A binder at this site has to satisfy two kinds of chemistry at once: a surface where acidic and basic side chains lie close together, and a pocket lined with aromatic and aliphatic groups. The target was a GNAT family N-acetyltransferase from the Bacteroidota/Chlorobiota group, and the binder was a 65-residue minibinder. All structures and binding effects described here were predicted by a model, not measured.

Target sequence: MTIRQATVADYDRIAQLFRNTILNVNIRHYSPEQVKVWSERVKDTPRWLRKITDQYFLLVEDGDELQGMGSITPDGYLDMMYVSHLHQGKGIARMLVEKLEAFARKREVSLIRVDVSLTARPFFERMGFRIVRPQKVEMDGLIFDNFVMEKQL

Starting binder: MKLTPEEEEEIERKIRILWARLVFLRRERRKAPDGSPEAERIDAQIERLREKLEGYRRLMGDPPV

Computed backbone of the complex, before any changes:
């Protein structure tokens, strides 16, 4: 199992992981219509290539299997945290958050912000993030409950 | 509604600027005594910045984690 920085060549595997995690994990807390709309956000290829290029974007791999991904902007917005439904419970998310926090500390970023799904909330609480407020976000006409969470480094 | 690449870049730039200002204000807040007029003024500025940031994040349409 290895961790490396993503490149744009990884887009197809990143997109597959994103879709599969949402459809198989987040369905526990969101309707089928909600997870479909959410999973399709990755179809905006230009935006996702910019995320890969502009962020500290990490992949967790075992051989040629992508098991998880996480990313943070240079200014402390934790944008991605997705772990394959086939590899849950292995500490992958914790390892990714620790690497992203280390990057933020090295850049002297003192505050990390993340928009956290109902599904991911317990994990981020265990990692020391606090809820700033609940929020309702519209995506393609559907309303998603989630949370703004922050961690002071 | 889908933003153009140029609109996305402009909104991301605004987010970065507002976030930097928020971090600065949080540092200044820690210096102010709780309950002071200065603390109240800074807290109000922080709240306004958070509201703006939330608005720009919603325009981007980025999903949660």
């Amino acid at each position: 199992m290895t961790i490396r920085q993503a490149t744009v060549a990884d887009y197809d595997r990143i997109a597959q992981l994103f879709r599969n995690t949402i459809l198989n994990v987040n369905i526990r807390h969101y309707s089928p219509e909600q997870v479909k709309v959410w999973s399709e956000r990755v179809k905006d290829t230009p935006r996702w290539l910019r995320k890969i290029t502009d962020q500290y974007f990490l992949l967790v791999e075992d051989g040629d299997e992508l098991q998880g991904m996480g990313s943070i902007t240079p200014d402390g917005y934790l944008d991605m945290m997705y772990v394959s439904h086939l590899h849950q419970g292995k500490g992958i998310a914790r390892m990714l958050v620790e690497k992203l926090e280390a990057f933020a500390r090295k850049r002297e970023v003192s505050l990390i912000r993340v928009d956290v799904s109902l599904t991911a909330r317990p994990f981020f609480e265990r990692m020391g993030f606090r809820i700033v407020r609940p929020q309702k976000v519209e995506m393609d006409g559907l309303i998603f409950d989630n949370f703004v969470m922050e961690k002071q480094l | 509604m889908k933003l153009t690449p140029e609109e996305e870049e402009e909104i991301e730039r605004k987010i970065r600027i507002l976030w930097a200002r928020l971090v600065f204000l949080r540092r200044e807040r820690r210096k102010a005594p709780d309950g002071s007029p200065e603390a109240e003024r800074i807290d109000a500025q922080i709240e306004r910045l958070r509201e703006k940031l939330e608005g720009y994040r919603r325009l981007m349409g980025d999903p949660p984690v």

The binder initially met the target's charged surface with both helices, while its Pro63-Pro64-Val65 tail reached in among target Phe18, Trp38, Met80 and Phe124. Each trial was built on and compared with the parent sequence, meaning the best design so far.

Trial 1 combined p.Lys2Asn with p.Arg57Trp and came out far behind in the prediction. Binder Lys2 had made no steady contact, whereas Arg57, in helix 2, had rested against target Tyr77 near Arg113. The variant could not be placed reliably, so no new contacts were available to explain the loss. Both changes were dropped.

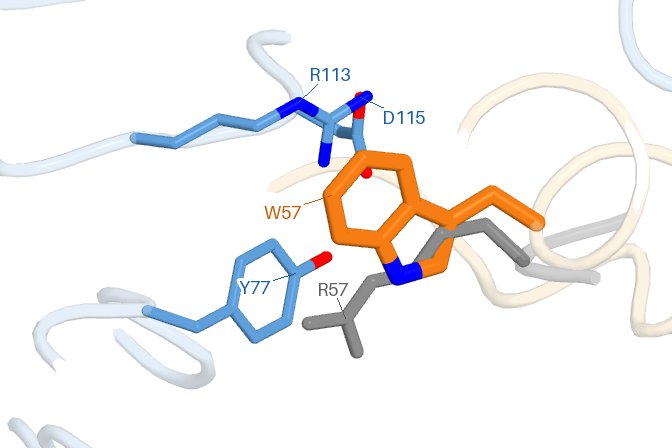
The p.Arg57Trp change near target Tyr77, Arg113 and Asp115, with the old side chain gray, the new one orange and target residues blue. These views use one predicted model apiece and draw its polar contacts as dashes; the discussion ignores those that don't recur across predictions.

Trial 2 introduced p.Arg50His and p.Met60Leu, both in helix 2, and the modelled interface improved. Binder residue 50 exchanged target Val132 and a salt bridge to Glu150 for contact with Asp75. Residue 60 only grazed target Arg41 and Arg47, before and after. The binder shifted, bringing its Arg16 and Trp19 to target Asp54. Neither change could be credited alone, and both entered the parent sequence.

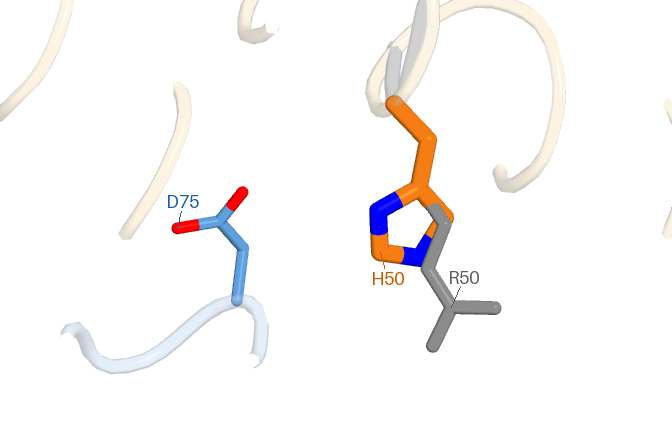
The p.Arg50His change beside target Asp75, with the old binder superposed on the new pose.

With p.His50Asn and p.Asp62Trp in trial 3, the modelled interaction got much weaker. Binder Asn50 lost the contact with target Asp75. In the tail, Trp62 lay against target Arg41, Arg47, Trp48, Lys51 and Met80, but gave up the aspartate's salt bridges to Arg47 and Lys51. Added bulk may have been a poor substitute for charge pairing. Neither change was kept.

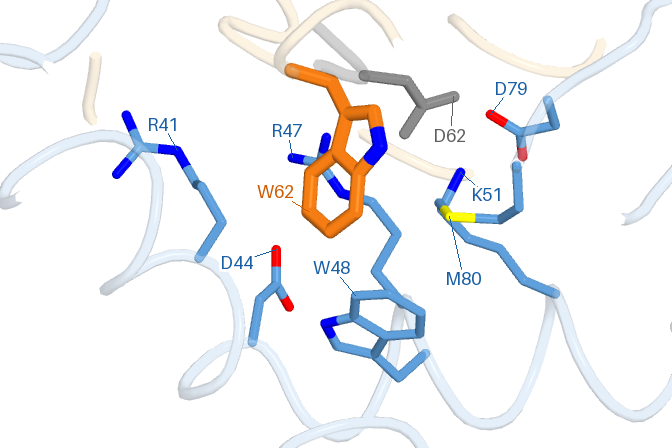
The p.Asp62Trp change among target Arg41, Arg47, Trp48, Lys51 and Met80.

In trial 4, p.Trp19Asn with p.Gly61Glu was predicted to be harmful. In binder helix 1, Asn19 still hydrogen-bonded to target Asp75 but lost the indole's contacts with Asp54, Thr73 and Pro74. Glu61, in the tail, kept the backbone hydrogen bond to target Arg41 while bringing negative charge near Glu138 and Asp140. Lost packing or repulsion could have been responsible, and the pair was discarded.

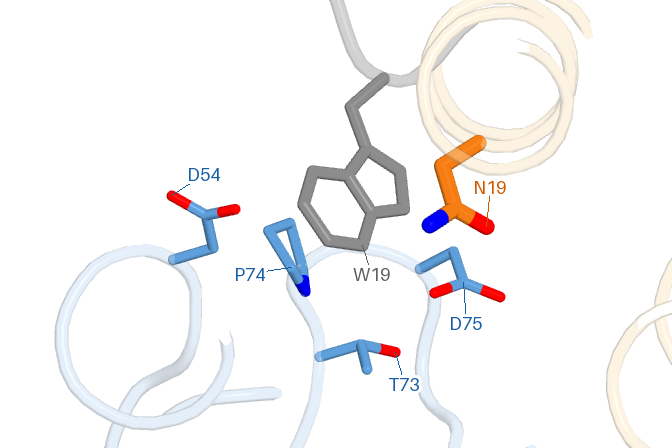
The p.Trp19Asn change beside target Asp54, Thr73, Pro74 and Asp75.

Trial 5 paired p.Glu12Asp with p.Leu53Phe, and the modelled interface deteriorated. The shorter Asp12, in binder helix 1, retained salt bridges to target Arg47 and Arg50 but no longer lay against them. In helix 2, residue 53 moved from target Asp75 to Arg113. The pose shifted, and binder Arg16 and Trp19 lost target Asp54. The parent sequence stood.

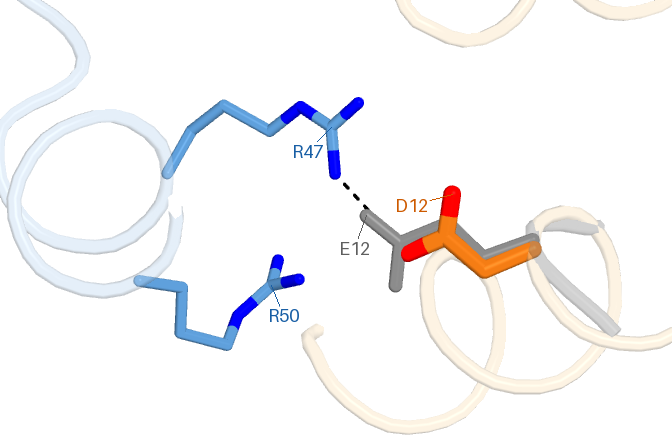
The p.Glu12Asp change near target Arg47 and Arg50, with the old binder overlaid on the new pose.

Trial 6 tested p.Leu53Phe alone, which came out behind in the prediction. The ring again met target Arg113 instead of Asp75, and the binder again shifted away from target Asp54. This change was therefore enough to cause a loss, perhaps because the larger, rigid side chain altered how the helices were seated. Leucine was retained.

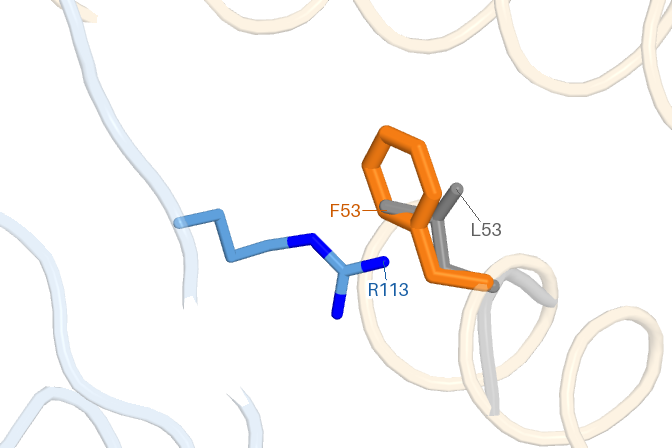
The p.Leu53Phe change beside target Arg113, with the old binder superposed on the new pose.

The helix 1 changes of trial 7, p.Glu8Lys and p.Glu12Ala, were predicted to be harmless. Binder residue 8 gave up target Arg47 and Arg50 but turned a like-charge approach to Asp44 into a salt bridge. Ala12 still touched target Arg50, without either of the glutamate's salt bridges. These ion pairs seemed dispensable or replaceable. With no gain, neither change was adopted.

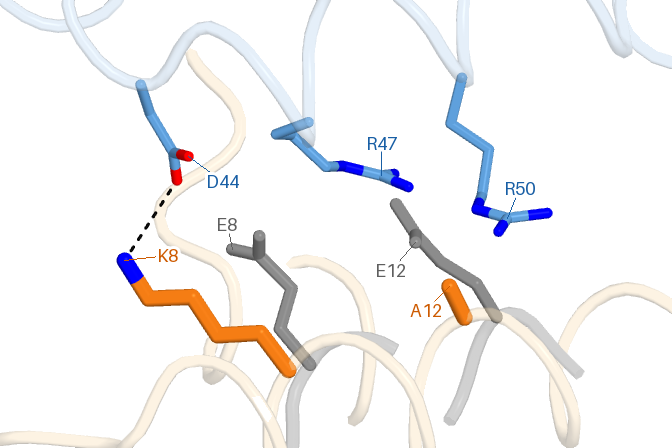
The p.Glu8Lys and p.Glu12Ala changes near target Asp44, Arg47 and Arg50.

After p.Leu53Tyr and p.Gly61Asp in trial 8, the modelled interaction got weaker. Binder Asp61 added a salt bridge to the backbone hydrogen bond with target Arg41. Tyr53, however, left target Asp75 for Arg113, and the contacts with Asp54 disappeared. The resemblance to phenylalanine suggested that the ring was the problem, although the changes were not separated. Both were set aside.

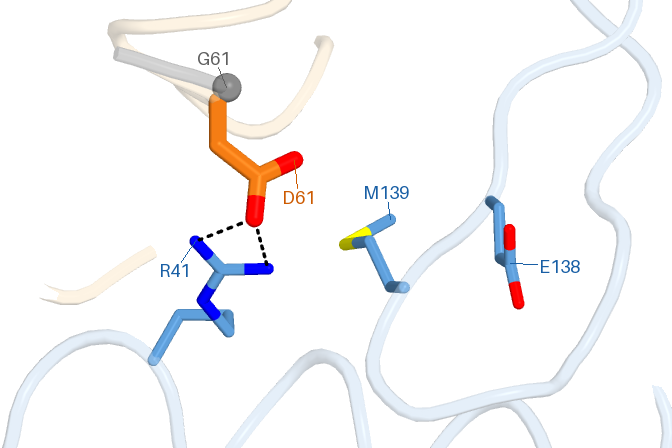
The p.Gly61Asp change near target Arg41, Glu138 and Met139.

Trial 9 made the single change p.Val23Asp, which was predicted to be helpful. In binder helix 1, valine had only brushed target Arg107, whereas aspartate formed a salt bridge with it. Giving that positive charge a partner, without disturbing other contacts, probably explained the gain. Asp23 joined the parent sequence.

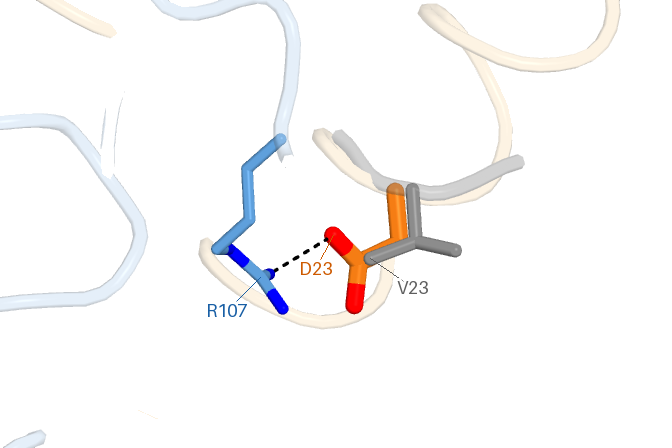
The p.Val23Asp change beside target Arg107.

Trial 10, with p.Glu8Lys and p.Arg30Lys, finished level in the prediction. Binder Lys8 again paired with target Asp44 in place of Arg50. Further along helix 1, Lys30 preserved the arginine's packing and salt bridge with target Glu108. Each position still had an oppositely charged partner, which may explain the tie. Neither change was carried forward.

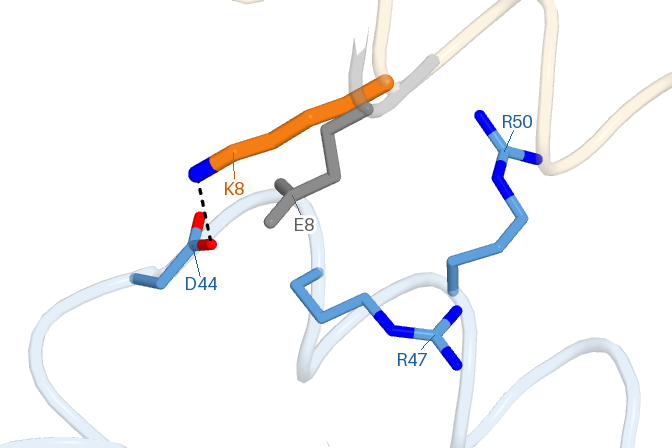
The p.Glu8Lys change near target Asp44, Arg47 and Arg50.

The modelled interface deteriorated sharply in trial 11, which combined p.Arg58Phe and p.Asp62Val. Binder Arg58, in helix 2, had formed a salt bridge to target Asp115 and a hydrogen bond to Gln135, while phenylalanine found no steady partner. Val62 touched target Tyr77 but could not pair with Arg47 or Lys51. Removing either charge might have caused the loss, and both changes were rejected.

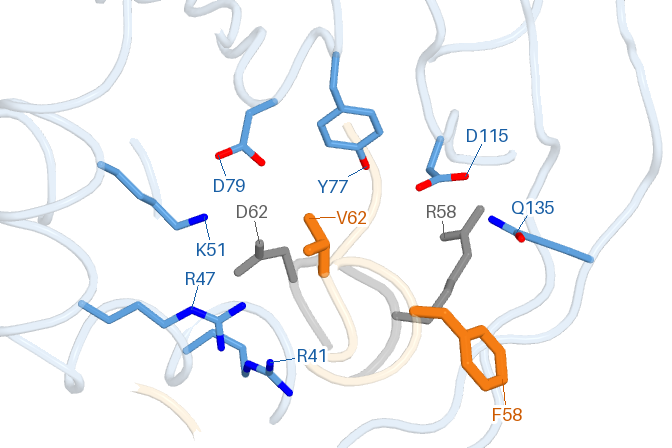
The p.Arg58Phe and p.Asp62Val changes near target Arg47, Lys51, Tyr77, Asp115 and Gln135.

In trial 12, p.Pro5Gln left the modelled interaction essentially unchanged. Proline, early in binder helix 1, had lacked a steady contact. Glutamine hydrogen-bonded to target Asp44, and binder Glu9 gained a salt bridge to target Arg50. Such peripheral polar contacts may barely repay the cost of displacing water. Proline stayed.

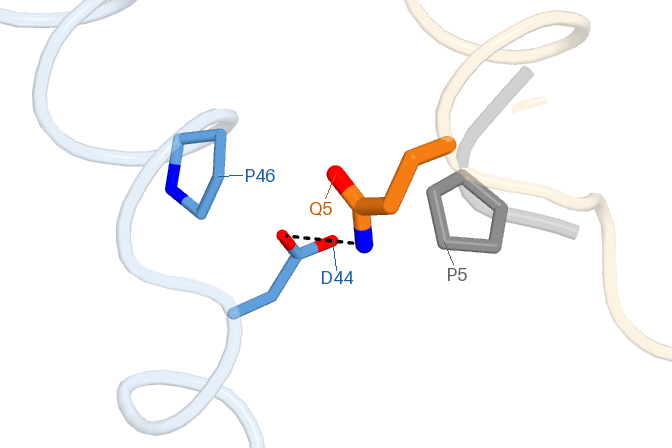
The p.Pro5Gln change near target Asp44 and Pro46.

Trial 13 isolated p.Arg30Lys, and it was predicted to be harmless. Lysine lay against target Glu108 and formed a salt bridge as arginine had, so either long, positive side chain appeared to suit this spot. The parent sequence kept arginine.

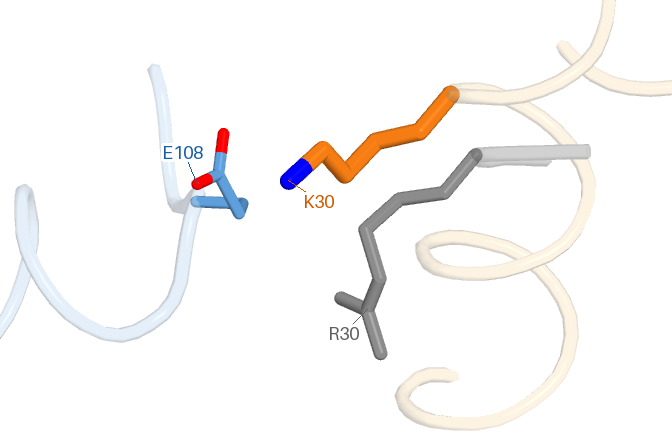
The p.Arg30Lys change beside target Glu108.

Trial 14 shortened the binder's last residue with p.Val65Ala, and the modelled interface held steady. Alanine lost target Met80, Met81, Val114 and Val116 but kept Phe124 and the backbone hydrogen bonds to Asp115 and Ser117. The backbone may matter more here than filling the pocket. The change was not adopted.

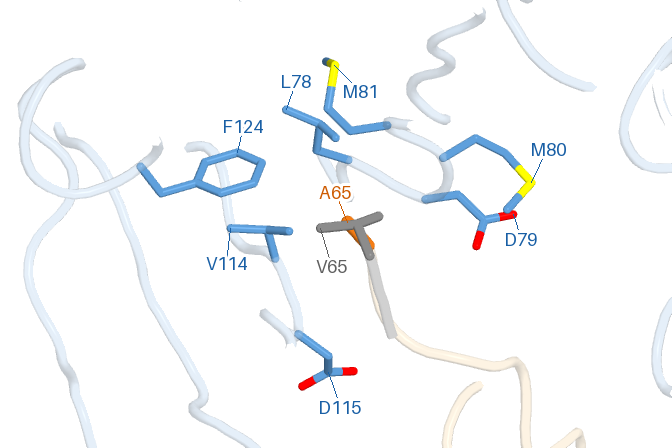
The p.Val65Ala change among target Met80, Met81, Val114, Asp115 and Phe124.

Together, p.Pro5Gln and p.Glu12Ala made little predicted difference in trial 15. Binder Gln5 reached target Asp44 and Pro46, while Ala12 lost the salt bridges to Arg47 and Arg50 and scarcely met the latter. As in trial 7, Glu12 appeared nonessential. The parent sequence was unchanged.

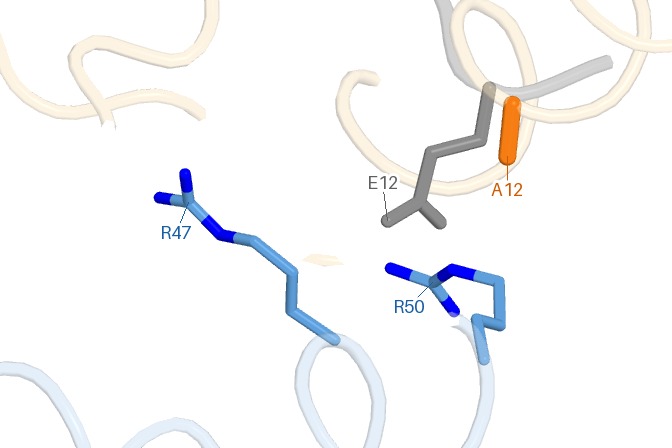
The p.Glu12Ala change near target Arg47 and Arg50.

Trial 16 restored the original residue with p.His50Arg and came out even in the prediction. Histidine had rested on target Asp75, whereas arginine only skimmed Asp75, Val109 and Leu111. Histidine was thus unnecessary in this background, which cautioned against crediting it with the gain in trial 2. It nevertheless remained in place.

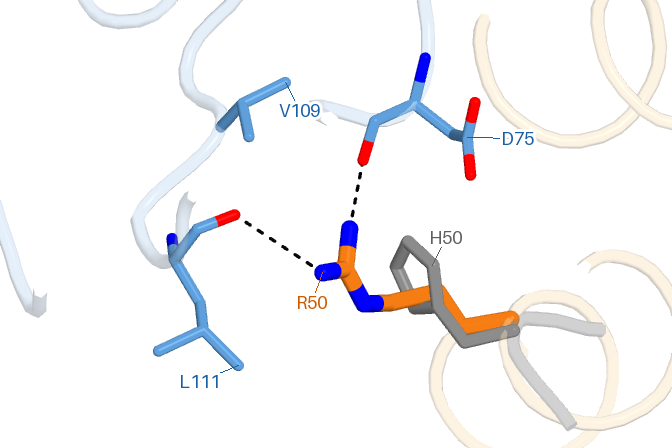
The p.His50Arg change near target Asp75, Val109 and Leu111.

With p.Arg57Leu in trial 17, the modelled interaction got neither stronger nor weaker. Leucine kept the contact with target Tyr77 but lost the salt bridge to Asp75. Charge seemed optional here, so the loss in trial 1 might have reflected tryptophan's bulk or the accompanying change. Arginine was retained.

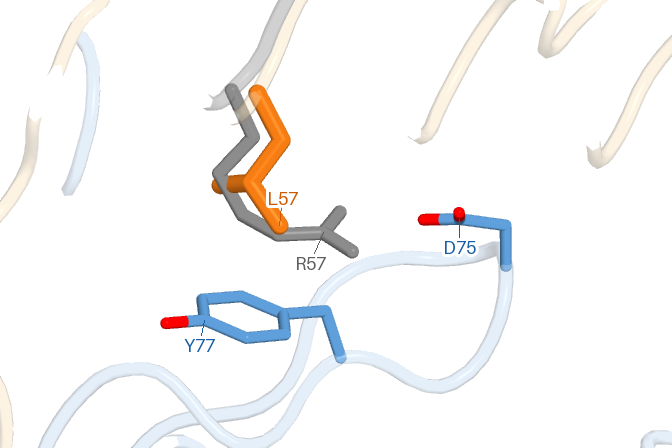
The p.Arg57Leu change beside target Asp75 and Tyr77.

Trial 18 brought together p.Pro5Gln and p.Leu53Phe, a pair predicted to be very harmful. Binder Gln5 touched target Pro46, and Phe53 left Asp75 for Tyr77. Binder Arg16 and Arg57 lost their salt bridges to target Asp54 and Asp75, respectively, although Arg57 found Asp79. The earlier single changes implicated phenylalanine, but the contacts did not explain the larger drop. Both changes were discarded.

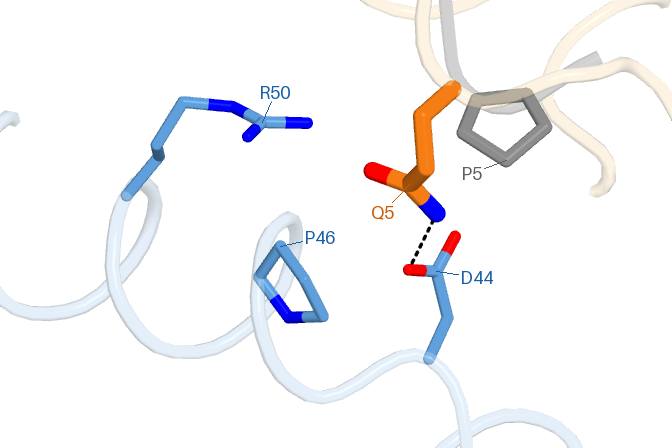
The p.Pro5Gln change near target Asp44, Pro46 and Arg50.

Trial 19 made the change p.Trp19Phe and came out far behind in the prediction. Phenylalanine still touched target Thr73 and Asp75 but lost Asp54, Pro74 and the hydrogen bond to Asp75. Aromatic character alone seemed insufficient. The indole's NH donor may matter as well as its breadth, since asparagine had kept that bond in the milder loss of trial 4. Tryptophan stayed.

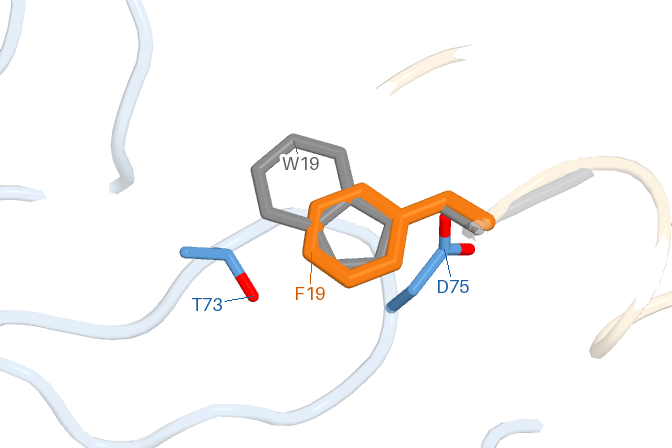
The p.Trp19Phe change beside target Thr73 and Asp75, with the old binder overlaid on the new pose.

The best design was that of trial 9, carrying p.Val23Asp, p.Arg50His and p.Met60Leu. It came out far ahead of the starting binder in the prediction, with a confidently modelled interface.

Final binder: MKLTPEEEEEIERKIRILWARLDFLRRERRKAPDGSPEAERIDAQIERLHEKLEGYRRLLGDPPV

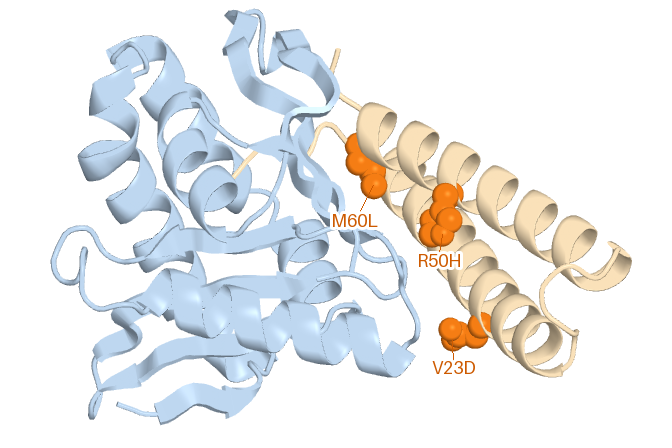
The final complex, with the target pale blue, the binder pale orange and side chains that differ from the start shown as orange spheres.

For this target, the predictions favored tryptophan at binder position 19, covering target Asp54, Thr73 and Pro74 and hydrogen-bonding to Asp75. They also favored leucine at binder position 53 beside target Asp75, and aspartate at position 23 facing target Arg107. Binder Asp62, paired with target Arg47 and Lys51, and binder Arg58, paired with target Asp115, looked worth preserving, though neither was changed alone. The tail's prolines lay against target Trp38, and its last residue could be valine or alanine with the backbone hydrogen bonds intact. Binder positions 5, 8, 12, 30 and 57 tolerated some substitution, and position 50 accepted histidine or arginine. The predictions argued against aromatic rings at binder position 53 and smaller residues at 19 and, less certainly, against hydrophobic residues at 58 and 62, acids at 61 and tryptophan at 57.